Biochemist: The target is a thiamine-binding protein domain-containing protein from Actinomycetota, possibly just one domain of it, and the binder is an 85-residue minibinder.

Target sequence: MIFRRTDLSSEKAKAEFTIEPFTDGDPGPHVKETISVAKKSGLNVEIGPFGTTVTGEQEKIFELVSDLVQTAMNNGASRVSLQVTSI

Starting binder: DAANPVYFRDPEGRAVPMRSAQEARAMGIAYEAFRSLGGVPSAAELEEILKKRARQNGADPESVKSPDNQKLIQRILEALRRLAQ

Structure prediction before any mutation:
């Protein structure tokens, strides 16, 4: 087993996402549960009118994105729009 | 940095420079309203649309009233008026 302490190829990334459907009134569980997962990551989370942005170390972003998409789909999302950018 | 320009592109291929990816997303929401209403929305109309979208995204609708977002609304409306010409 090869032990790795850090990934030096790319340090930071951000994930920007929205989760459909866009409901009437308050957001449904597809949005609420996904934001909860993002907040529990310990990464920087900004929730705004244009979507949610999470910023942090690239490897943590990769792991989080998998959890975000799975959580959204398990809670009734029909679409997750996601952009990951190296920063 | 000019090396990474950000644009909103309408369905006819016109490119409108944006100051950020966030502004480009806001422009997209406003453009949908413009097409649906058949005209450039008022500042009050766009604000209400953005509040609804904020709620849908799990954000505080009142965050749209922040000074930065109010300035963004004005820039979006001006950009939209230029497209409407």
């Amino acid at each position: 087993m090869i032990f790795r302490r850090t990934d030096l190829s790319s340090e930071k990334a951000k994930a920007e996402f929205t989760i459909e459907p866009f409901t009437d009134g308050d957001p449904g569980p597809h949005v609420k549960e996904t934001i909860s997962v993002a907040k529990k990551s310990g990464l920087n989370v900004e929730i705004g009118p244009f979507g949610t942005t999470v910023t942090g170390e690239q490897e943590k972003i990769f792991e989080l994105v998998s959890d975000l998409v799975q959580t959204a789909m398990n809670n009734g999302a029909s679409r997750v729009s996601l952009q990951v950018t190296s920063i | 940095d000019a090396a990474n320009p950000v644009y909103f592109r309408d369905p006819e291929g016109r490119a409108v420079p944006m100051r950020s990816a966030q502004e480009a997303r806001a422009m997209g929401i406003a453009y949908e309203a413009f097409r649906s209403l058949g005209g450039v929305p008022s500042a009050a109309e766009l604000e209400e649309i953005l509040k609804k979208r904020a709620r849908q995204n799990g954000a505080d609708p009142e965050s749209v009233k922040s000074p930065d977002n109010q300035k963004l609304i004005q820039r979006i409306l001006e950009a939209l008026r230029r497209l409407a010409q």

Where do the two meet?

Structural biologist: At two target loops, one carrying F22 to D26 and the other P49 and F50, and at the neighbouring strands. The binder's Q22, A26, L50 and L72 gather around target F50, while its A54 and V64 rest on P49. Binder R53 and Q56 lie against target F22, and binder R25 forms a salt bridge with E16 on a target strand. All the structures here are computed, and every verdict on binding comes from a predicted interface score, with nothing measured.

Biochemist: What happens with R to I at position 53, in the binder's second helix?

Structural biologist: That design is predicted to bind far worse than the starting one, our incumbent. R53 lies against target F22, and with isoleucine there is no reliable pose to examine. A short, branched side chain may be unable to reach the ring as arginine does.

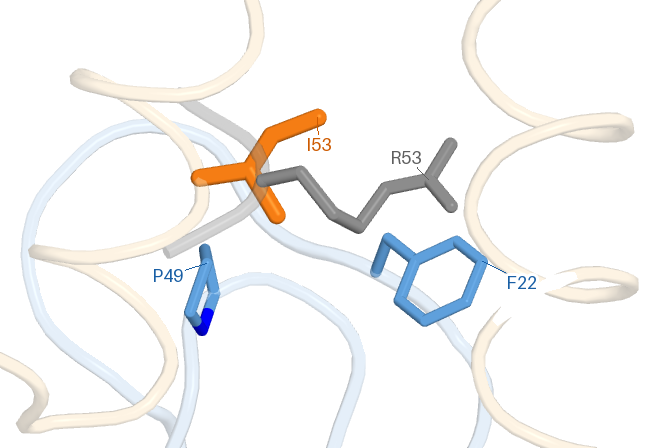
R to I at position 53 near target F22 and P49, with the old side chain gray, the new one orange and target residues blue. Only one of the repeated predictions is pictured each time, with dashes for its possible hydrogen bonds; the description keeps to bonds found in a majority of the models.

Biochemist: And N to D at position 57, in the same helix?

Structural biologist: Computed binding drops steeply. N57 hydrogen-bonds to the backbone of target P49, whereas the aspartate design has no dependable placement. Proline's backbone offers only an acceptor, so losing asparagine's donor group and putting a negative charge there is a likely cause.

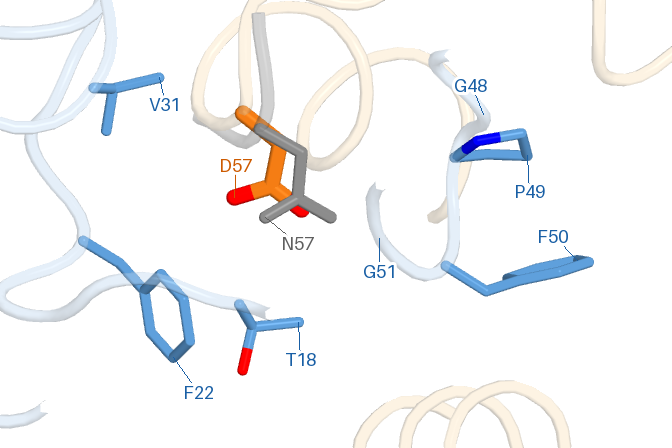
N to D at position 57, with target residues including G48, P49, F50 and G51.

Biochemist: How about G to Q at position 58, in the following loop?

Structural biologist: It is inferior by the score. Glycine only grazes the target, while glutamine settles against target P27, K32 and I35. However, binder N57 trades its bond to the P49 backbone for one to G51, and binder R55 leaves target G25. The added bulk seems to shift its neighbours.

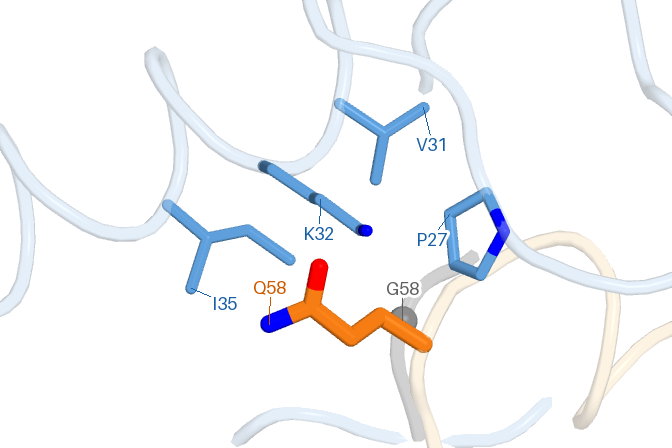
G to Q at position 58, beside target P27, V31, K32 and I35.

Biochemist: What does R to V at position 53 do?

Structural biologist: The change is predicted to be deleterious. Valine loses target F22 and only brushes P49. Binder Q22 and R25 pick up contacts with target T53 and T18, but the R25 salt bridge and the N57 bond to P49 both go. Again, the side chain looks too short.

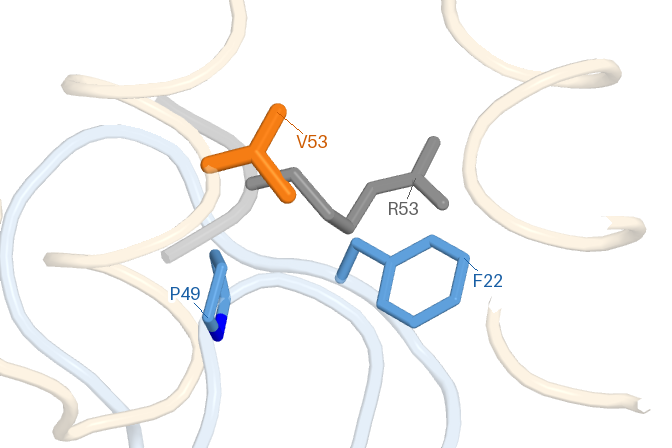
R to V at position 53, with target F22 and P49.

Biochemist: And R to K there?

Structural biologist: Computed binding goes down. Lysine makes only glancing contact with target F22 and P49, and binder Q56 also comes off F22, despite some new contacts from the first helix. Positive charge alone is apparently insufficient, and arginine's reach and flat guanidinium group may suit the aromatic ring better.

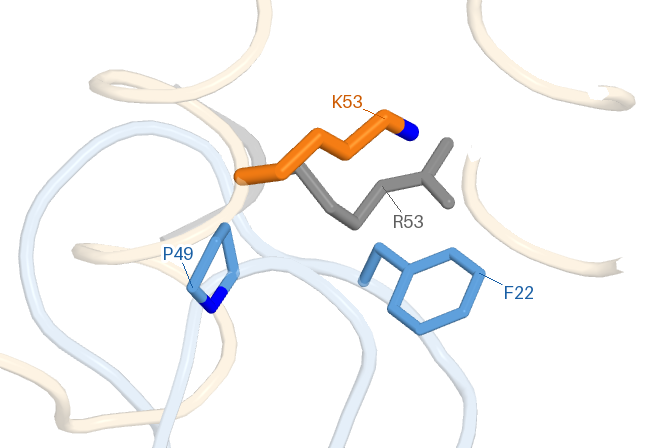
R to K at position 53, with target F22 and P49.

Biochemist: In the binder's first helix, what about Q to N at position 22?

Structural biologist: This design is predicted to bind better and becomes the incumbent. Glutamine rests on target F50. Asparagine keeps that contact, adds E16 and G51, hydrogen-bonds to T53, and uses its backbone to bond to E16. Binder S20 and A21 now bond to E16 too, although the R25 salt bridge is lost. I infer that the shorter side chain lets the start of the helix sit closer, where free backbone NH groups suit a carboxylate.

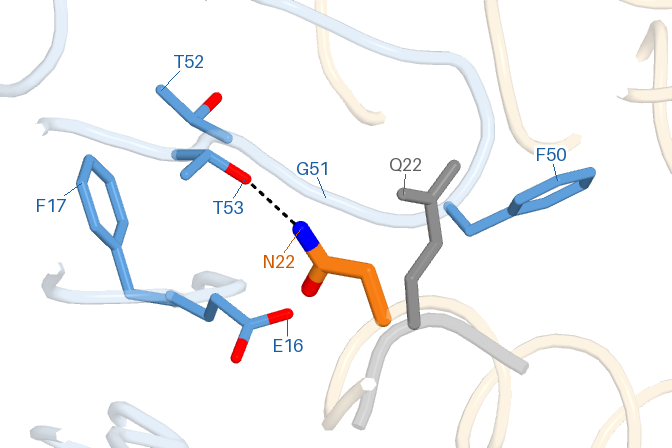
Q to N at position 22, with the old binder laid onto the new pose, near target E16, F50, G51 and T53.

Biochemist: With N22 in place, how does L to K at position 50 fare?

Structural biologist: It is far inferior by the score. Binder L50, in the second helix, sits against target F50, and the lysine design yields no trustworthy pose. A charged group is probably unwelcome in that nonpolar patch.

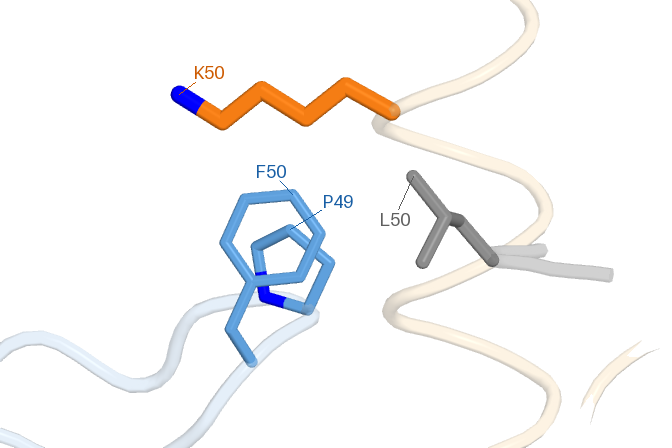
L to K at position 50, with the variant laid onto the earlier design's pose, beside target P49 and F50.

Biochemist: What about N to W at position 69, in the fourth helix?

Structural biologist: Computed binding falls sharply. N69 touches target F50, while tryptophan lies on G48 and P49 instead. Binder V64 loses P49, and binder A21 no longer rests on E16. The large ring may take up room that other residues need.

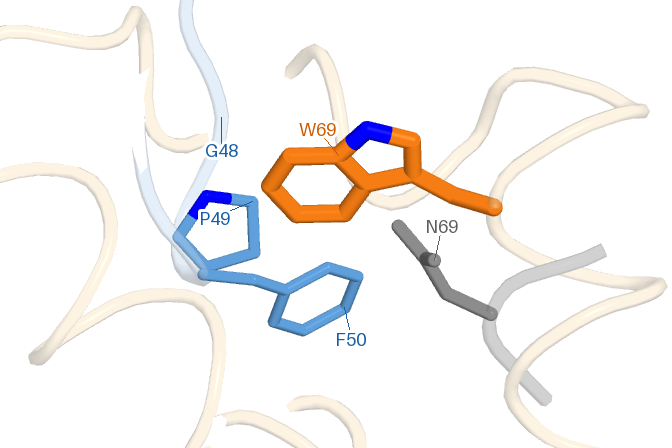
N to W at position 69, with target G48, P49 and F50.

Biochemist: And A to G at position 26, in the first helix?

Structural biologist: Computed binding goes up, so the incumbent now carries both N22 and G26. Alanine presses on target F50, which glycine scarcely reaches. Meanwhile binder L50 gains contact with P49, and N57 adds a bond to the G48 backbone. Glycine usually costs helix stability, but removing the methyl group may let the target loop nestle deeper.

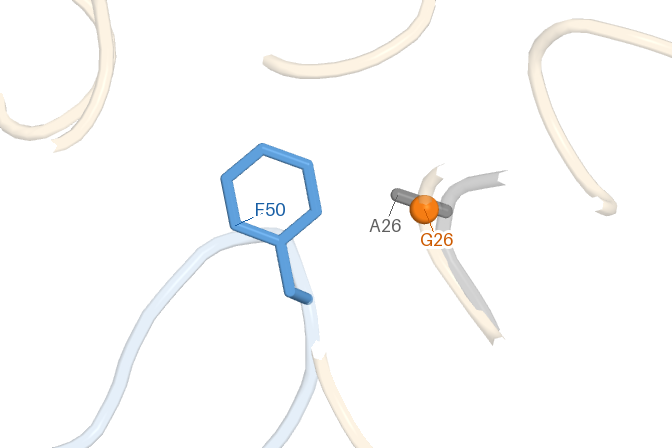
A to G at position 26, beside target F50.

Biochemist: What does L to K at position 50 do in this new background?

Structural biologist: It is again predicted to bind much worse. This time there is a pose, with lysine touching target P49 and F50 just as leucine does, so the contacts alone don't explain the loss. The cost of burying a charge would fit both results.

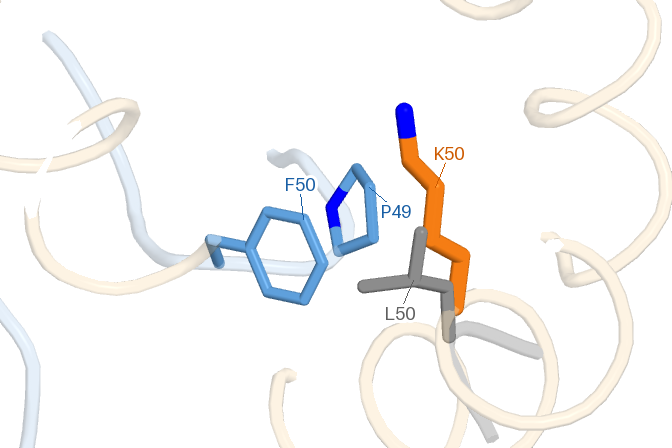
L to K at position 50, with target P49 and F50.

Biochemist: How about A to L at position 33, further along the first helix?

Structural biologist: That is predicted to be neutral, and the incumbent stays. Neither residue makes a consistent contact with the target, so the extra nonpolar surface has no evident partner there.

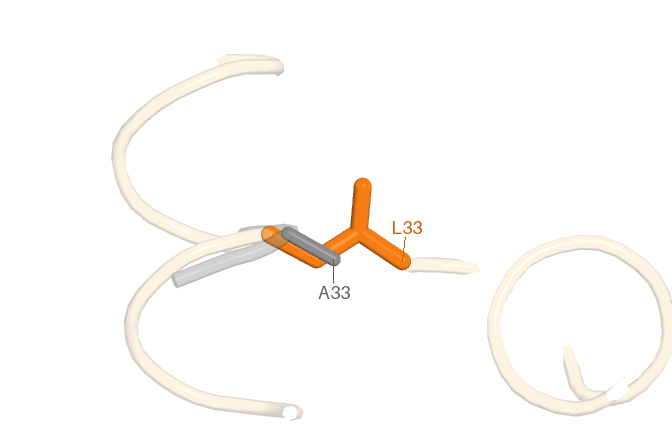
A to L at position 33, with no target residue close enough to be drawn.

Biochemist: And N to D at position 22?

Structural biologist: The design is predicted to bind worse. Aspartate keeps target F50 but loses asparagine's hydrogen bonds to E16, T53 and the T52 backbone, and it brings a negative charge close to E16. Binder S20 and A21 let go of E16 as well. Repulsion plausibly pushes the start of the helix away.

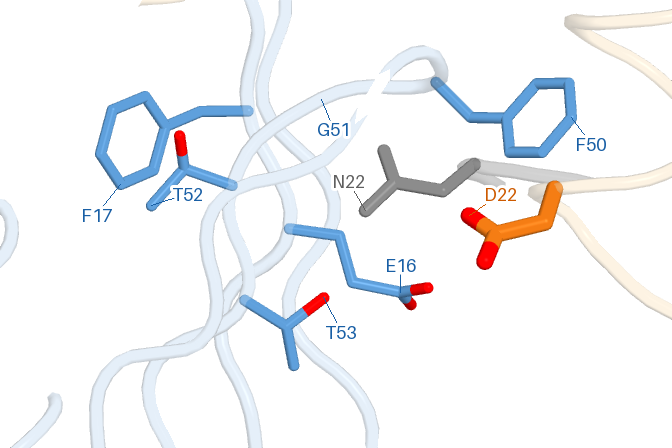
N to D at position 22, near target E16, F50, T52 and T53.

Biochemist: What about K to E at position 52, in the second helix?

Structural biologist: Computed binding is essentially unchanged. Lysine only skims target D24, and glutamate puts a like charge near it, while binder R25 gains a bond to the F50 backbone. At the rim of the site, water may soften the repulsion. The incumbent keeps lysine.

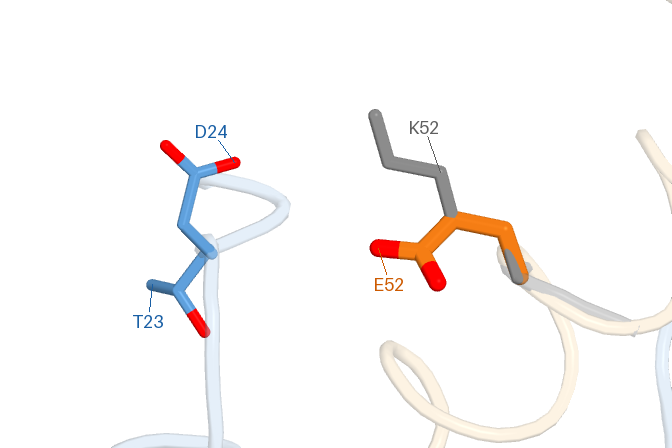
K to E at position 52, beside target T23 and D24.

Biochemist: And L to F at position 72, in the fourth helix?

Structural biologist: It comes out inferior by the score. Both side chains lie against target F50, so the contacts give no clear reason. Perhaps a rigid ring fits that space less well than leucine.

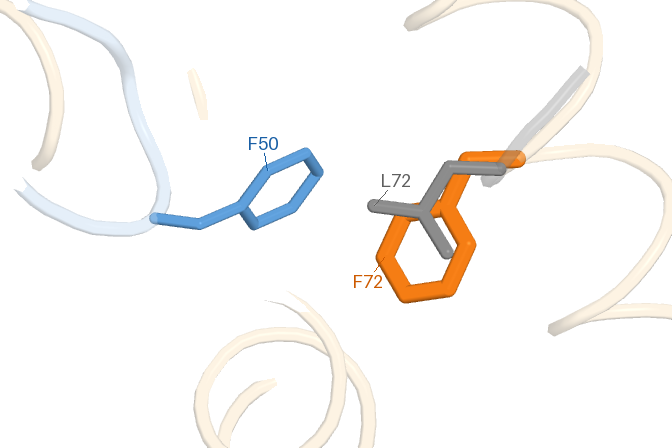
L to F at position 72, beside target F50.

Biochemist: What happens with S to K at position 20, just before the first helix?

Structural biologist: The prediction is that it is deleterious. Serine hydrogen-bonds to target E16. Lysine loses that bond and ends up near target K14, another positive charge. The bonds from binder A21 to E16 and from N22 to T52 also disappear, suggesting that the small hydroxyl side chain helps hold this network together.

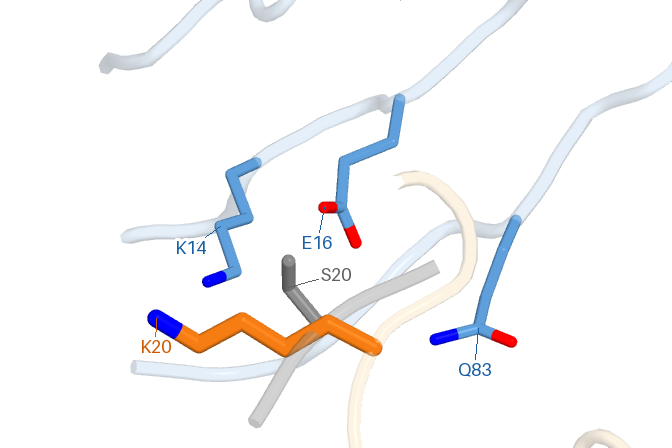
S to K at position 20, with target K14, E16 and Q83.

Biochemist: How does R to E at position 25, in the first helix, compare?

Structural biologist: It is about level with the incumbent by the score, and isn't kept. By now R25 touches and hydrogen-bonds to target T18. Glutamate has only faint contact with target T18, F22 and F50, and binder N22 loses its T52 bond. Those interactions seem to count for little here.

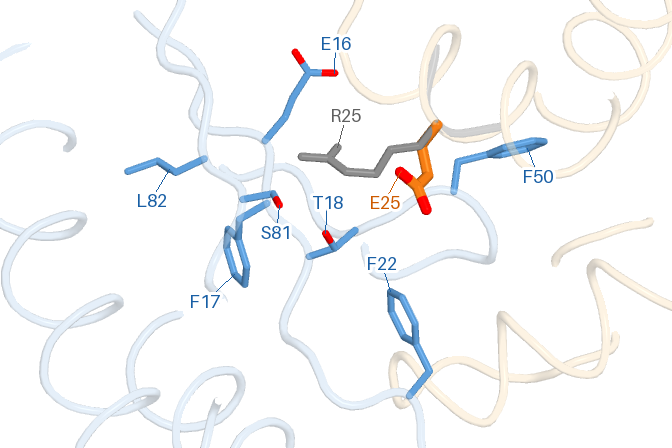
R to E at position 25, with target residues including E16, T18, F22 and F50.

Biochemist: And A to V at position 54, in the second helix?

Structural biologist: That is predicted to be strongly deleterious. Valine sits on target P49 as alanine does, but binder A59 loses G48 and N69 loses F50, although Q56 gains contact with T23. The two extra methyl groups probably act as a wedge in a tight spot.

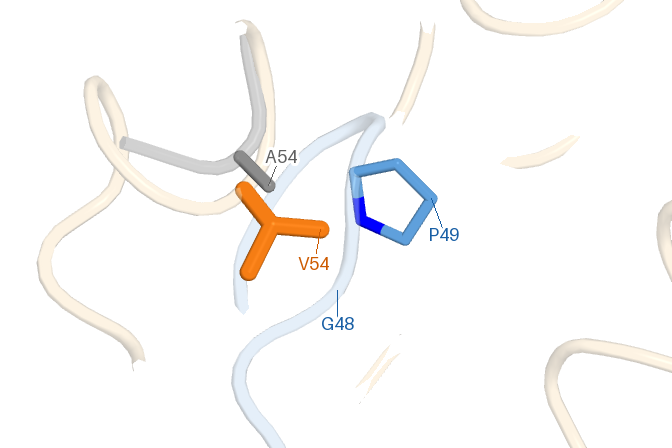
A to V at position 54, with target G48 and P49.

Biochemist: What if position 22 goes from N back to Q?

Structural biologist: Computed binding declines. Glutamine retains only the contact with target F50, and the bonds from binder S20 and A21 to E16 vanish. Asparagine is thus favored with either alanine or glycine at position 26. Taken with the aspartate result, this suggests that both its short length and its neutral amide matter.

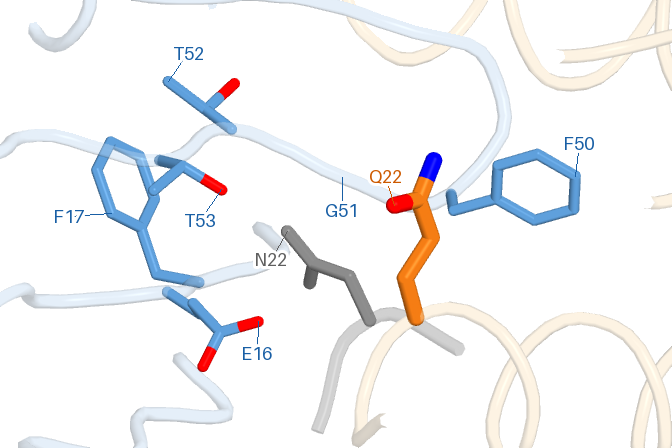
N to Q at position 22, near target E16, F50, T52 and T53.

Biochemist: And N to S at position 69?

Structural biologist: The change is predicted to make no real difference, so the incumbent stands. Asparagine rests on target P49 and F50, and serine hardly meets either. Given the tryptophan result, this position seems to tolerate shrinking much better than added bulk.

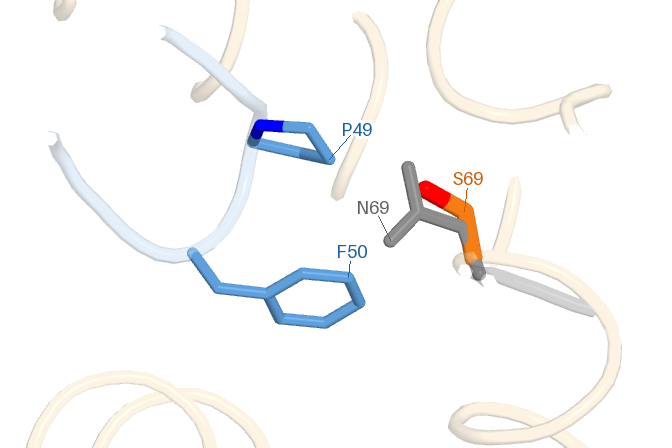
N to S at position 69, with target P49 and F50.

Biochemist: Which design is best overall?

Structural biologist: The one with Q to N at position 22 and A to G at position 26. It is predicted to bind far better than the start, and its interface is modelled with confidence.

Final binder: DAANPVYFRDPEGRAVPMRSANEARGMGIAYEAFRSLGGVPSAAELEEILKKRARQNGADPESVKSPDNQKLIQRILEALRRLAQ

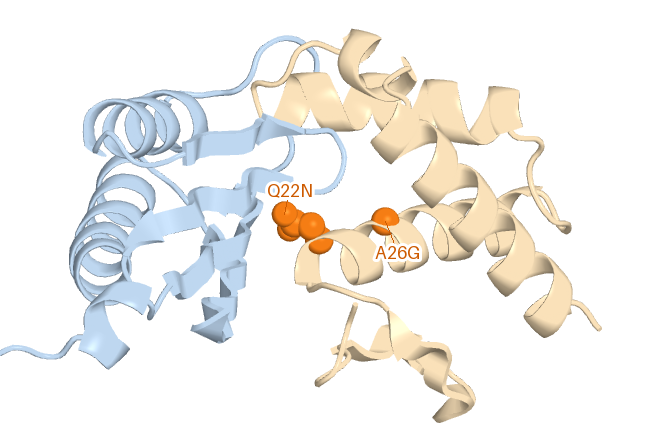
The whole final complex, with the target pale blue, the binder pale orange and the side chains that differ from the start as orange spheres.

Biochemist: So what does this target want from a binder?

Structural biologist: The predictions favor a close fit around target P49 and F50, with leucine at binder positions 50 and 72, alanine at 54 and glycine at 26. They favor asparagine at 57 to bond to the target's G48 and P49 backbone, and arginine at 53 against target F22. At target E16 and T53, they favor serine at 20 and the short, neutral asparagine at 22, with the helix backbone supplying further hydrogen bonds.

They disfavor extra bulk at binder positions 54, 58, 69 and 72, lysine at 20 or 50, aspartate at 22 or 57, and shorter side chains at 53. Positions 25, 33 and 52 tolerate the changes tried. Both predicted gains come from smaller side chains, which appear to let the rest of the binder fit more closely.